Side-chain substitutions in a nanobody against a thioredoxin-like protein

The target, a thioredoxin-like fold domain-containing protein from Candidatus Saccharibacteria: MRAVVIYKERSDHAREVDDYMRDYTRQTGKRLEVIDPDSRDGADFCRVYDVVEYPTILALSDDGQVLKQWRGRPLPVIGQVGYYG

The starting binder, a 121-residue nanobody: QLQLVESGGGLVQAGGSMRLSCAASGTLSEDPVGWHRQAPGKQRELVARIISDTTKYDDSVKGRFTISRDNTKNTVYLQMNSLKVEDTAVYYCAAFRLRFSGSGFSATFYWGQGTQVTVSS

A model of the two together, with the target as the first chain:
């Protein structure tokens, strides 16, 4: 299992997501994997996974199945995401 | 290296049915797989996709098309019912493989060569 965050680094939500990721690592000892929706690979990911709102957090299984999704704001409680990794 | 081969296309009358197959040379496992189509002069569009056992369809095919996976045969299918002339296109299957590493994230599409579906009135 893994948790990923999809957000745009040059956006009005970026500061909030950056702070959230820092707090996530402080509280859990883990790092959220970042997907940039404006990169080639990130855009492909968003098209396949139907990510149309930012920020979005996905919990993924090892084979890429979506286990949980949190779209937009507010960002979820860190403990809920930390369960997935 | 993953190779995909589509089959099952051909000519069919409107209202008819057809089943496309996408066979893989390597393990598909739980990789996301999609069926895409490209009509003449149009961009390639996603028609249906399956991630593990979860499916999604373009609105134009909902209720008529069904995507399924048979892991014992390493094959993904597209069952097409109630076919319309507008469904005429080259149909491609694609697997989408994710990689997460210490150096970041990457994703790769593996495409088949396509199979022609022609729906006549």
């Amino acid at each position: 299992m893994r948790a990923v965050v999809i957000y745009k680094e040059r956006s009005d939500h970026a500061r909030e997501v950056d702070d959230y990721m820092r707090d996530y690592t402080r509280q859990t000892g883990k790092r959220l994997e970042v997907i940039d929706p404006d990169s080639r690979d990130g855009a492909d990911f968003c098209r396949v996974y139907d990510v149309v709102e930012y920020p979005t957090i996905l919990a993924l299984s090892d084979d890429g199945q979506v286990l949980k999704q949190w779209r937009g704001r507010p960002l979820p409680v860190i403990g809920q995401v930390g369960y997935y990794g | 290296q993953l190779q995909l081969v589509e089959s099952g296309g051909g000519l069919v009358q409107a209202g008819g049915s057809m089943r496309l197959s996408c066979a893989a040379s390597g393990t598909l496992s739980e990789d996301p797989v999609g069926w895409h189509r490209q009509a003449p002069g149009k961009q390639r569009e996603l028609v249906a996709r399956i991630i593990s056992d979860t499916t999604k369809y373009d609105d134009s095919v909902k209720g008529r098309f069904t995507i399924s996976r048979d892991n014992t045969k390493n094959t993904v299918y597209l069952q097409m019912n109630s076919l319309k002339v507008e469904d005429t296109a080259v149909y491609y299957c694609a697997a989408f493989r994710l990689r997460f590493s210490g150096s970041g994230f990457s994703a790769t599409f593996y495409w088949g060569q396509g199979t022609q579906v022609t729906v006549s009135s």

The site includes a target helix bearing D41, D44, F45, R47, V48 and Y49, the strand residues R2, V4, E33 and I35, and the loop residues D50, D63 and Q65. All structures and binding outcomes here come from computation, and none has been measured.

Numbering runs sequentially along each chain and follows no antibody scheme. Substitutions are always in the binder, and each trial is made from and compared with the parent sequence, the best design so far.

1. Q: Judge the F100Y variant: does predicted binding drop? A: Yes, it drops sharply. In the parent, F100 of CDR3 lies against target R2, V4 and E33, whereas the variant cannot be placed reliably. Tyrosine adds only a hydroxyl, which suggests that this spot on the strands has no room or partner for one.

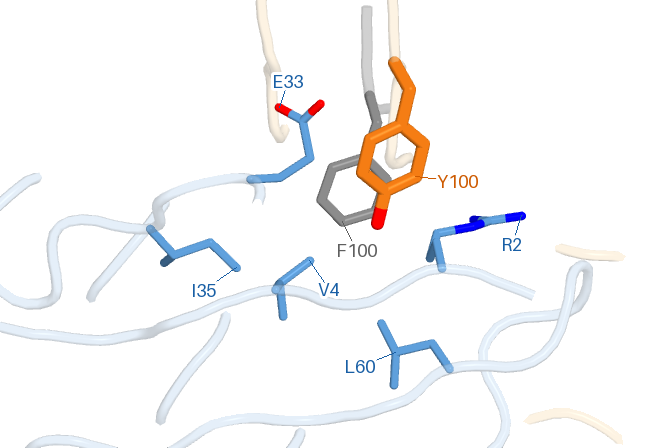
F100Y beside target R2, V4, E33, I35 and L60, with the old side chain gray, the new one orange and target residues blue. The close-ups each come from a single predicted structure, whose polar contacts are dashed; some don't hold up in repeat predictions, and the text doesn't count them.

2. Q: Is S52F with F109R predicted to bind better than the parent sequence, worse, or the same? A: Worse. Binder position 52 still touches target Q65 but loses its hydrogen bond. Binder R109 trades packing against target D44 and V48 for a salt bridge to D44, close to the target's positive R47. Lost packing, repulsion or the missing hydrogen bond could each contribute.

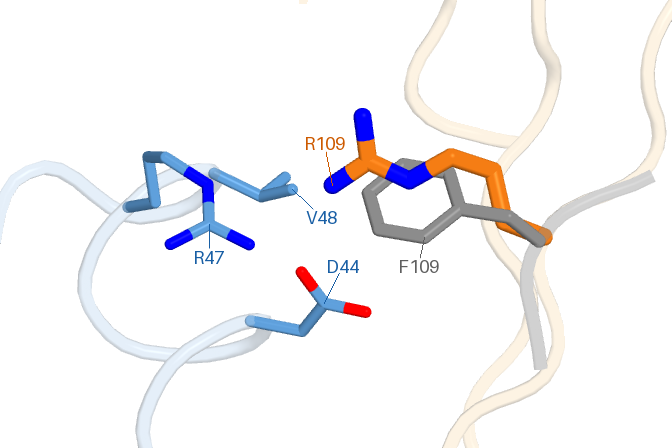
F109R beside target D44, R47 and V48.

3. Q: How should F100Y with S101A rank against the parent sequence? A: Far below it in predicted binding. Binder S101 only grazes target E33, and the variant has no dependable bound arrangement. F100Y does similar harm alone, so removing the neighboring serine's hydroxyl shows no sign of rescuing it.

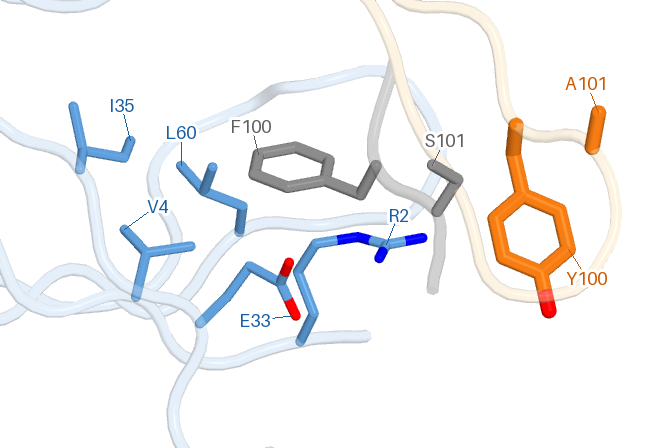
F100Y and S101A, laid onto the parent's pose, beside target R2, V4, E33, I35 and L60.

4. Q: Judge R49H with F100Y: does modelled binding drop? A: Yes, it drops. The parent's R49 hydrogen-bonds to the backbone of target V48. The decline is milder than with F100Y alone, but the variant's placement is too uncertain to show why.

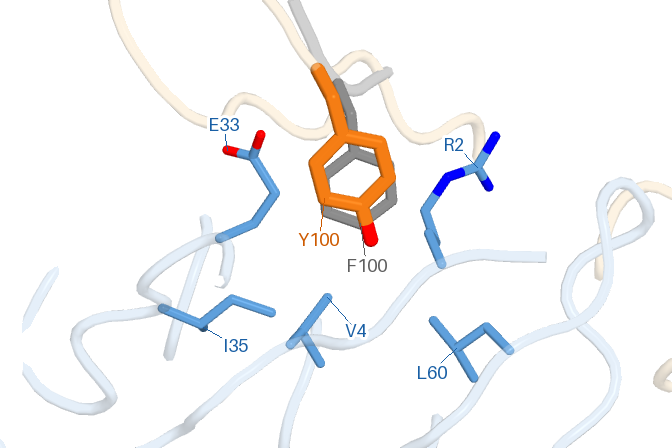
F100Y beside target R2, V4, E33, I35 and L60.

5. Q: Is R49Y expected to bind better than the parent sequence, worse, or the same? A: Far better, and it is carried forward. This CDR2 position gives up its hydrogen bond to the backbone of target V48 and packs against that valine instead. Binder L46 also comes to rest on V48, and binder K56 gains a hydrogen bond to the backbone of target R47. An aromatic ring probably covers the nonpolar valine better than a flexible, charged arginine does.

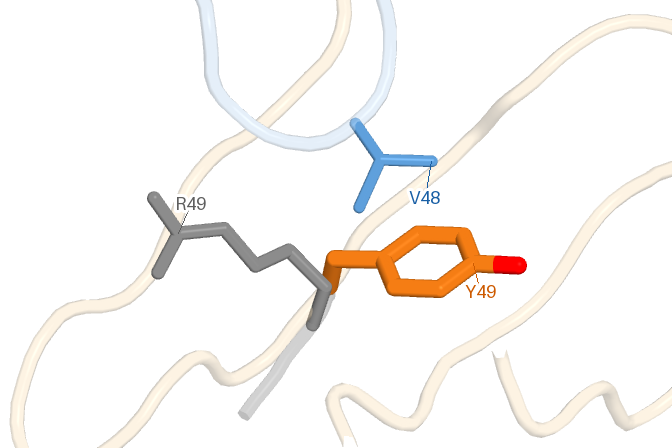
R49Y beside target V48.

6. Q: Where does F105V with F109S rank against the parent sequence? A: Far below it in computed binding, with no trustworthy pose. In the parent, F105 covers target I35, D41 and F45, while F109 covers target D44 and V48. Shrinking both rings likely removes much of CDR3's packing, though their shares cannot be separated.

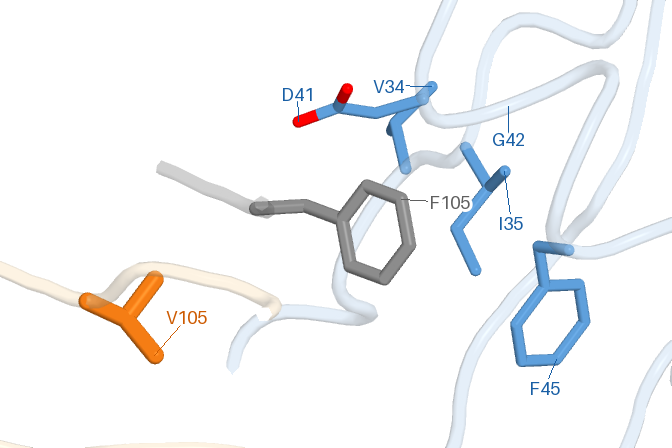
F105V, laid onto the parent's pose, beside target V34, I35, D41, G42 and F45.

7. Q: Judge K56M with S106Y: does predicted binding fall? A: Yes, steeply, and the model cannot settle on a complex. Uncharged methionine cannot keep binder K56's salt bridge to target D50, nor donate a side-chain hydrogen bond to the backbone of target R47. Binder S106 scarcely reaches target D41, but a bulky tyrosine there may also interfere.

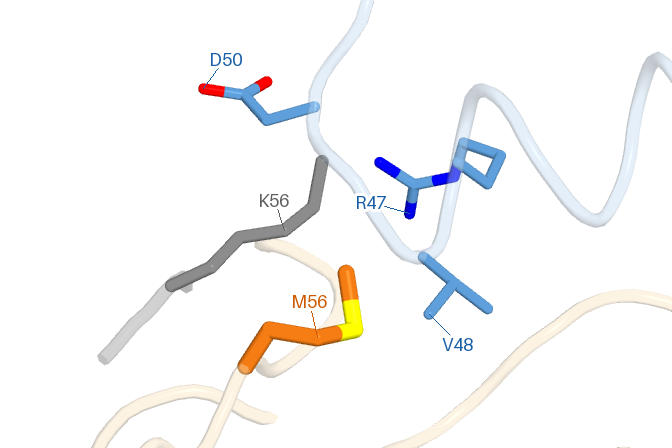
K56M beside target R47, V48 and D50.

8. Q: Is E30S with F105M better than the parent sequence, worse, or the same? A: Worse, by prediction. Binder S30 removes a negative charge near target D63 and touches both D63 and Q65. Binder M105 keeps target I35 and F45 but loses D41, which binder A107 now packs against. Losing the flat ring may outweigh any relief from repulsion.

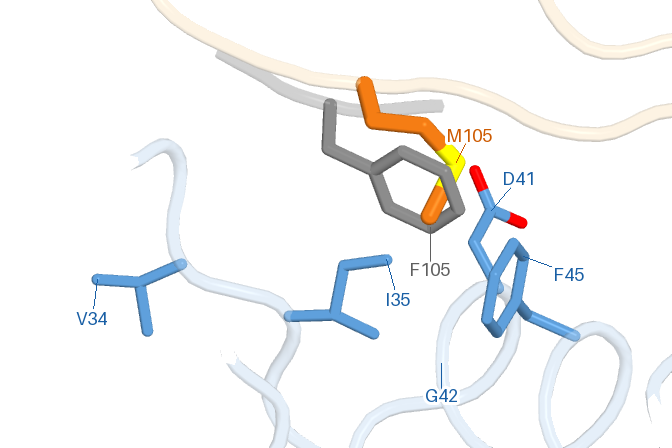
F105M beside target V34, I35, D41, G42 and F45.

9. Q: How should L98A with F105Y rank against the parent sequence? A: Far below it in modelled binding. Binder L98 rests on target F45 and Y49, whereas alanine hardly reaches F45. Binder Y105 gains hydrogen bonds to the backbone of target D41 and G42 but leaves F45, and binder L46 loses target V48. The new polar bonds apparently cannot repay the lost nonpolar contact.

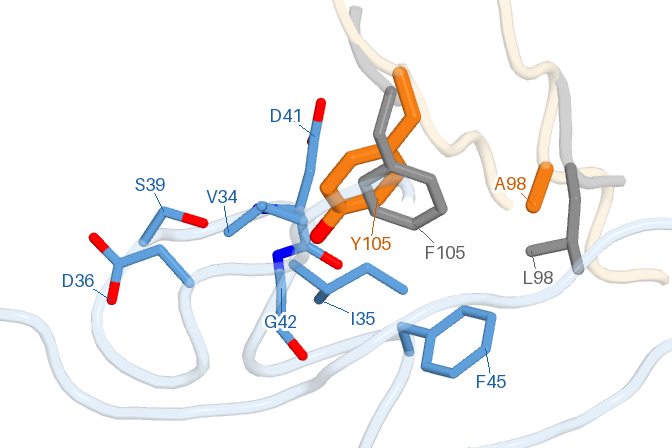
F105Y and L98A beside target I35, D41, G42, F45 and their neighbors.

10. Q: Judge L98F with F109Y: does predicted binding drop? A: No, it holds about steady, and the parent sequence stays. Binder F98 keeps target F45 and Y49 and adds L60, while binder Y109 keeps target D44 and V48. Elsewhere, binder F105 and A107 gain packing, but binder F96 loses target Y49 and binder F100 loses target L60. The gains and losses seem to cancel.

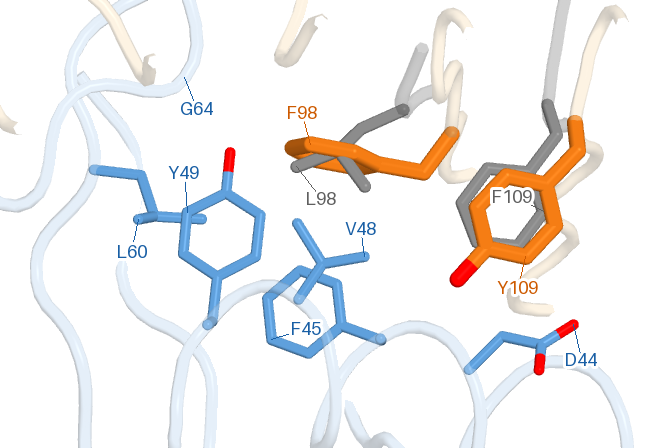
L98F and F109Y beside target D44, F45, V48, Y49, L60 and G64.

11. Q: Is F96Y with S106Y predicted to bind better, worse, or the same? A: Far worse, with no reliable placement. Binder F96 sits against target D44, F45, V48 and Y49, where an added hydroxyl may be hard to bury. However, S106Y also appears in trial 7 and could contribute to both losses.

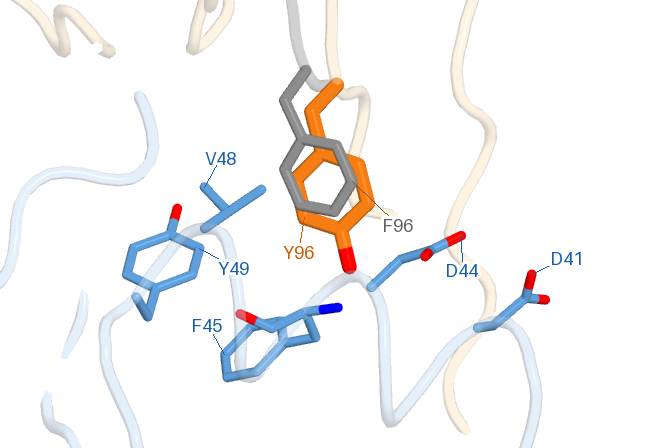
F96Y beside target D41, D44, F45, V48 and Y49.

12. Q: Where does S52Q with F105I rank against the parent sequence? A: Far below it in expected binding, and its pose is uncertain. Branched isoleucine may fit poorly where the parent's ring spans target I35, D41 and F45. Glutamine also adds bulk at a position beside target Q65, so neither substitution takes sole blame.

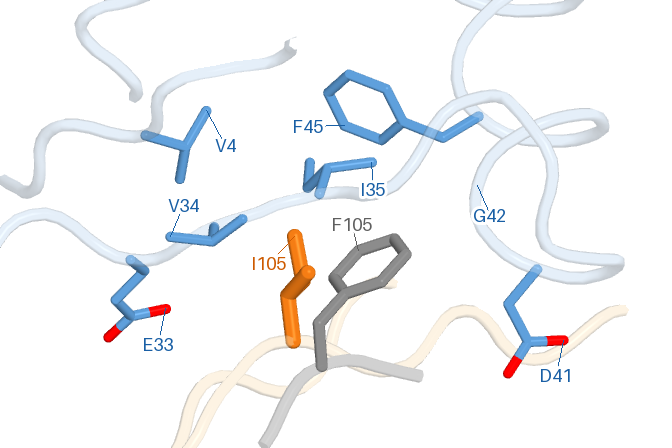
F105I beside target V4, I35, D41, F45 and their neighbors.

13. Q: Judge the I51S variant: does computed binding drop? A: Yes, heavily, and no convincing complex emerges. Binder I51 in CDR2 nestles against target V48 and Y49. Small, polar serine probably leaves that hydrophobic surface uncovered, and here no second substitution clouds the comparison.

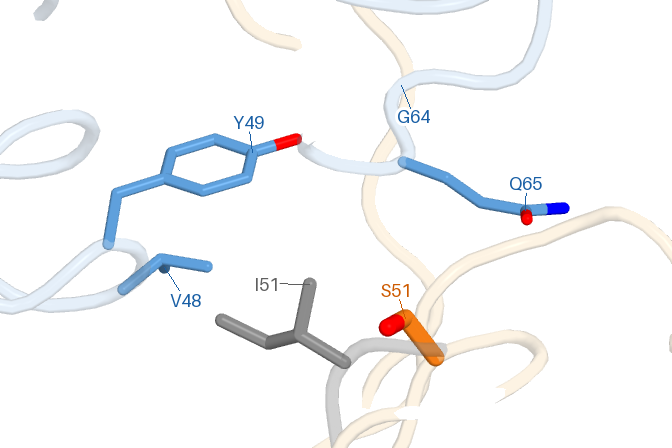
I51S beside target V48, Y49, G64 and Q65.

14. Q: Is S52G with G102S predicted to bind better, worse, or the same? A: Better, and both are carried forward. Binder position 52 goes from packing against target Q65 to merely brushing it, while binder position 102 has no lasting contact before or after. The contacts do not explain the gain. Removing one glycine and adding another may alter the loops' preferred shapes.

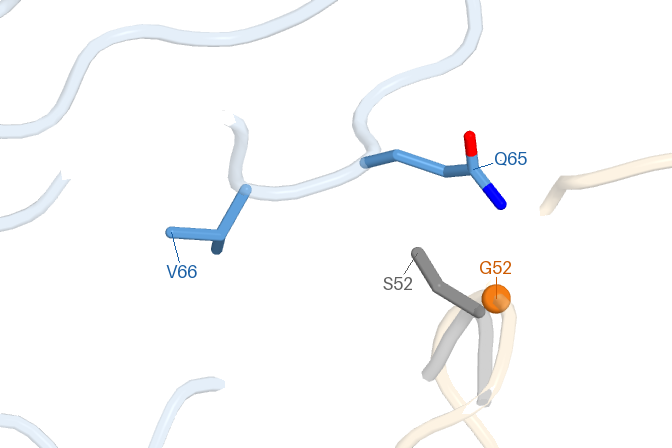
S52G beside target Q65 and V66.

15. Q: How should F96Q with L98Y rank against the parent sequence? A: Far below it in predicted binding, without a dependable pose. Both parent residues lean on target F45 and Y49. Both replacements bring polar groups, which plausibly suit this aromatic patch poorly.

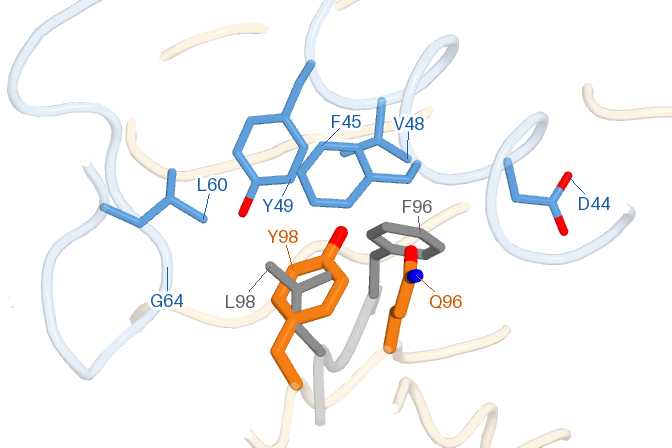
F96Q and L98Y beside target D44, F45, V48, Y49, L60 and G64.

16. Q: Judge the E30D variant: does modelled binding drop? A: No, it stays roughly level, and the parent sequence is kept. Binder E30 in CDR1 touches target D63 and Q65. The shorter aspartate keeps only D63, with their negative charges close together. Side-chain length seems to matter little between these two acids.

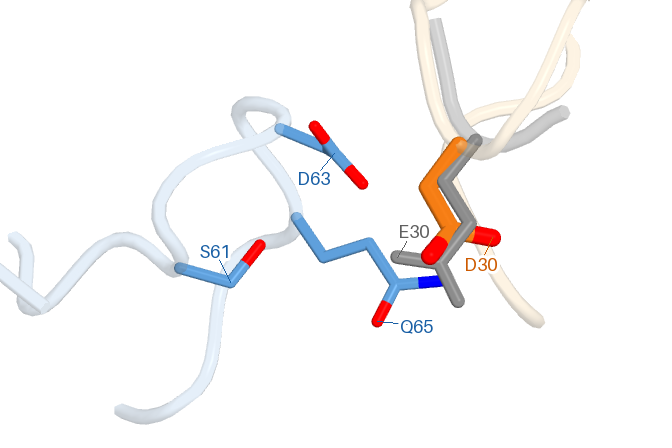
E30D beside target S61, D63 and Q65.

17. Q: Is I51V with F96W expected to bind better, worse, or the same? A: Far worse. Binder position 51 moves from target V48 and Y49 to D63 and G64. Binder W96 hydrogen-bonds to target Y49 but loses D44 and F45. Binder T54 picks up target Q65, while the binder's E30, P32 and Y49 all lose contacts. The larger ring, the shorter valine or both may shift the binder away from its fit on the helix.

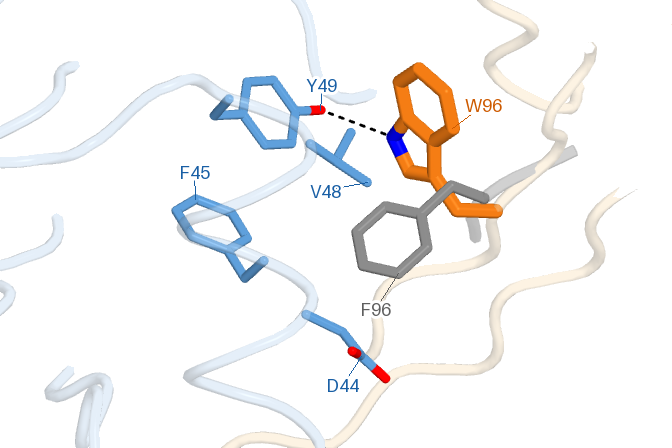
F96W beside target D44, F45, V48 and Y49.

18. Q: Where does D31K with A107N rank against the parent sequence? A: Below it in computed binding. Binder D31 barely meets target D63, whereas K31 forms a salt bridge with it. Binder N107 keeps its backbone hydrogen bond to target D41 and adds another bond and packing there. Binder F100 loses target L60, but the contacts do not clearly explain the decline.

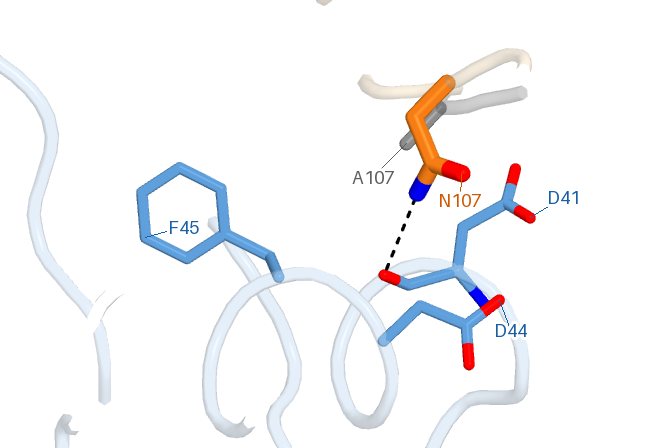
A107N beside target D41, D44 and F45.

19. Q: Judge L28I with F96L: does predicted binding drop? A: No, it climbs, and both are kept. Binder position 28 has no steady contact in either form. Binder L96 touches only target F45, where phenylalanine also reaches D44, V48 and Y49. Binder I51, K56 and F105 gain contacts with target G64, the V48 backbone and V4, respectively, while binder P32, I51 and L98 each lose packing on the helix. A smaller hydrophobe may let the interface resettle, but its effect cannot be separated from that of L28I.

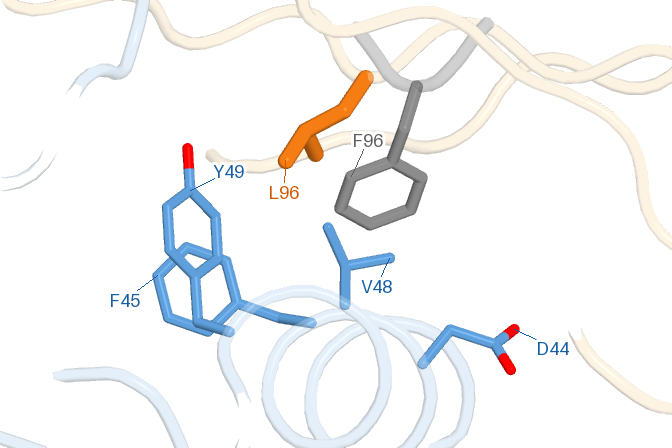
F96L beside target D44, F45, V48 and Y49.

The best design carries L28I, R49Y, S52G, F96L and G102S. It is predicted to bind far better than the start, and its interface is modelled with confidence.

Its sequence: QLQLVESGGGLVQAGGSMRLSCAASGTISEDPVGWHRQAPGKQRELVAYIIGDTTKYDDSVKGRFTISRDNTKNTVYLQMNSLKVEDTAVYYCAALRLRFSSSGFSATFYWGQGTQVTVSS

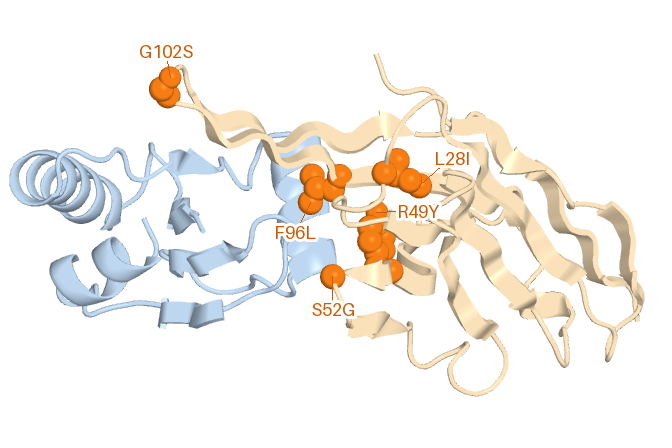
The whole final complex, with the target pale blue, the binder pale orange and side chains that differ from the start as orange spheres.

The predictions favor a binder that covers the target's F45, V48 and Y49 with nonpolar surface. The clearest evidence, from single substitutions, supports tyrosine over arginine at binder position 49, isoleucine over serine at 51, and phenylalanine over tyrosine at 100, which faces the target's strands.

Paired substitutions more tentatively support leucine at binder position 96, glycine at 52, phenylalanine at 105, a sizable hydrophobe at 98, and phenylalanine or tyrosine at 109. Around this core, the final model has salt bridges from binder K56 to target D50 and from the untested framework residue R44 to target D44.

The predictions disfavor variants with small or polar replacements in the hydrophobic core, a ring larger than phenylalanine at binder position 96, or arginine at 109 near target R47. They also give no support to trading nonpolar packing for extra hydrogen bonds or salt bridges.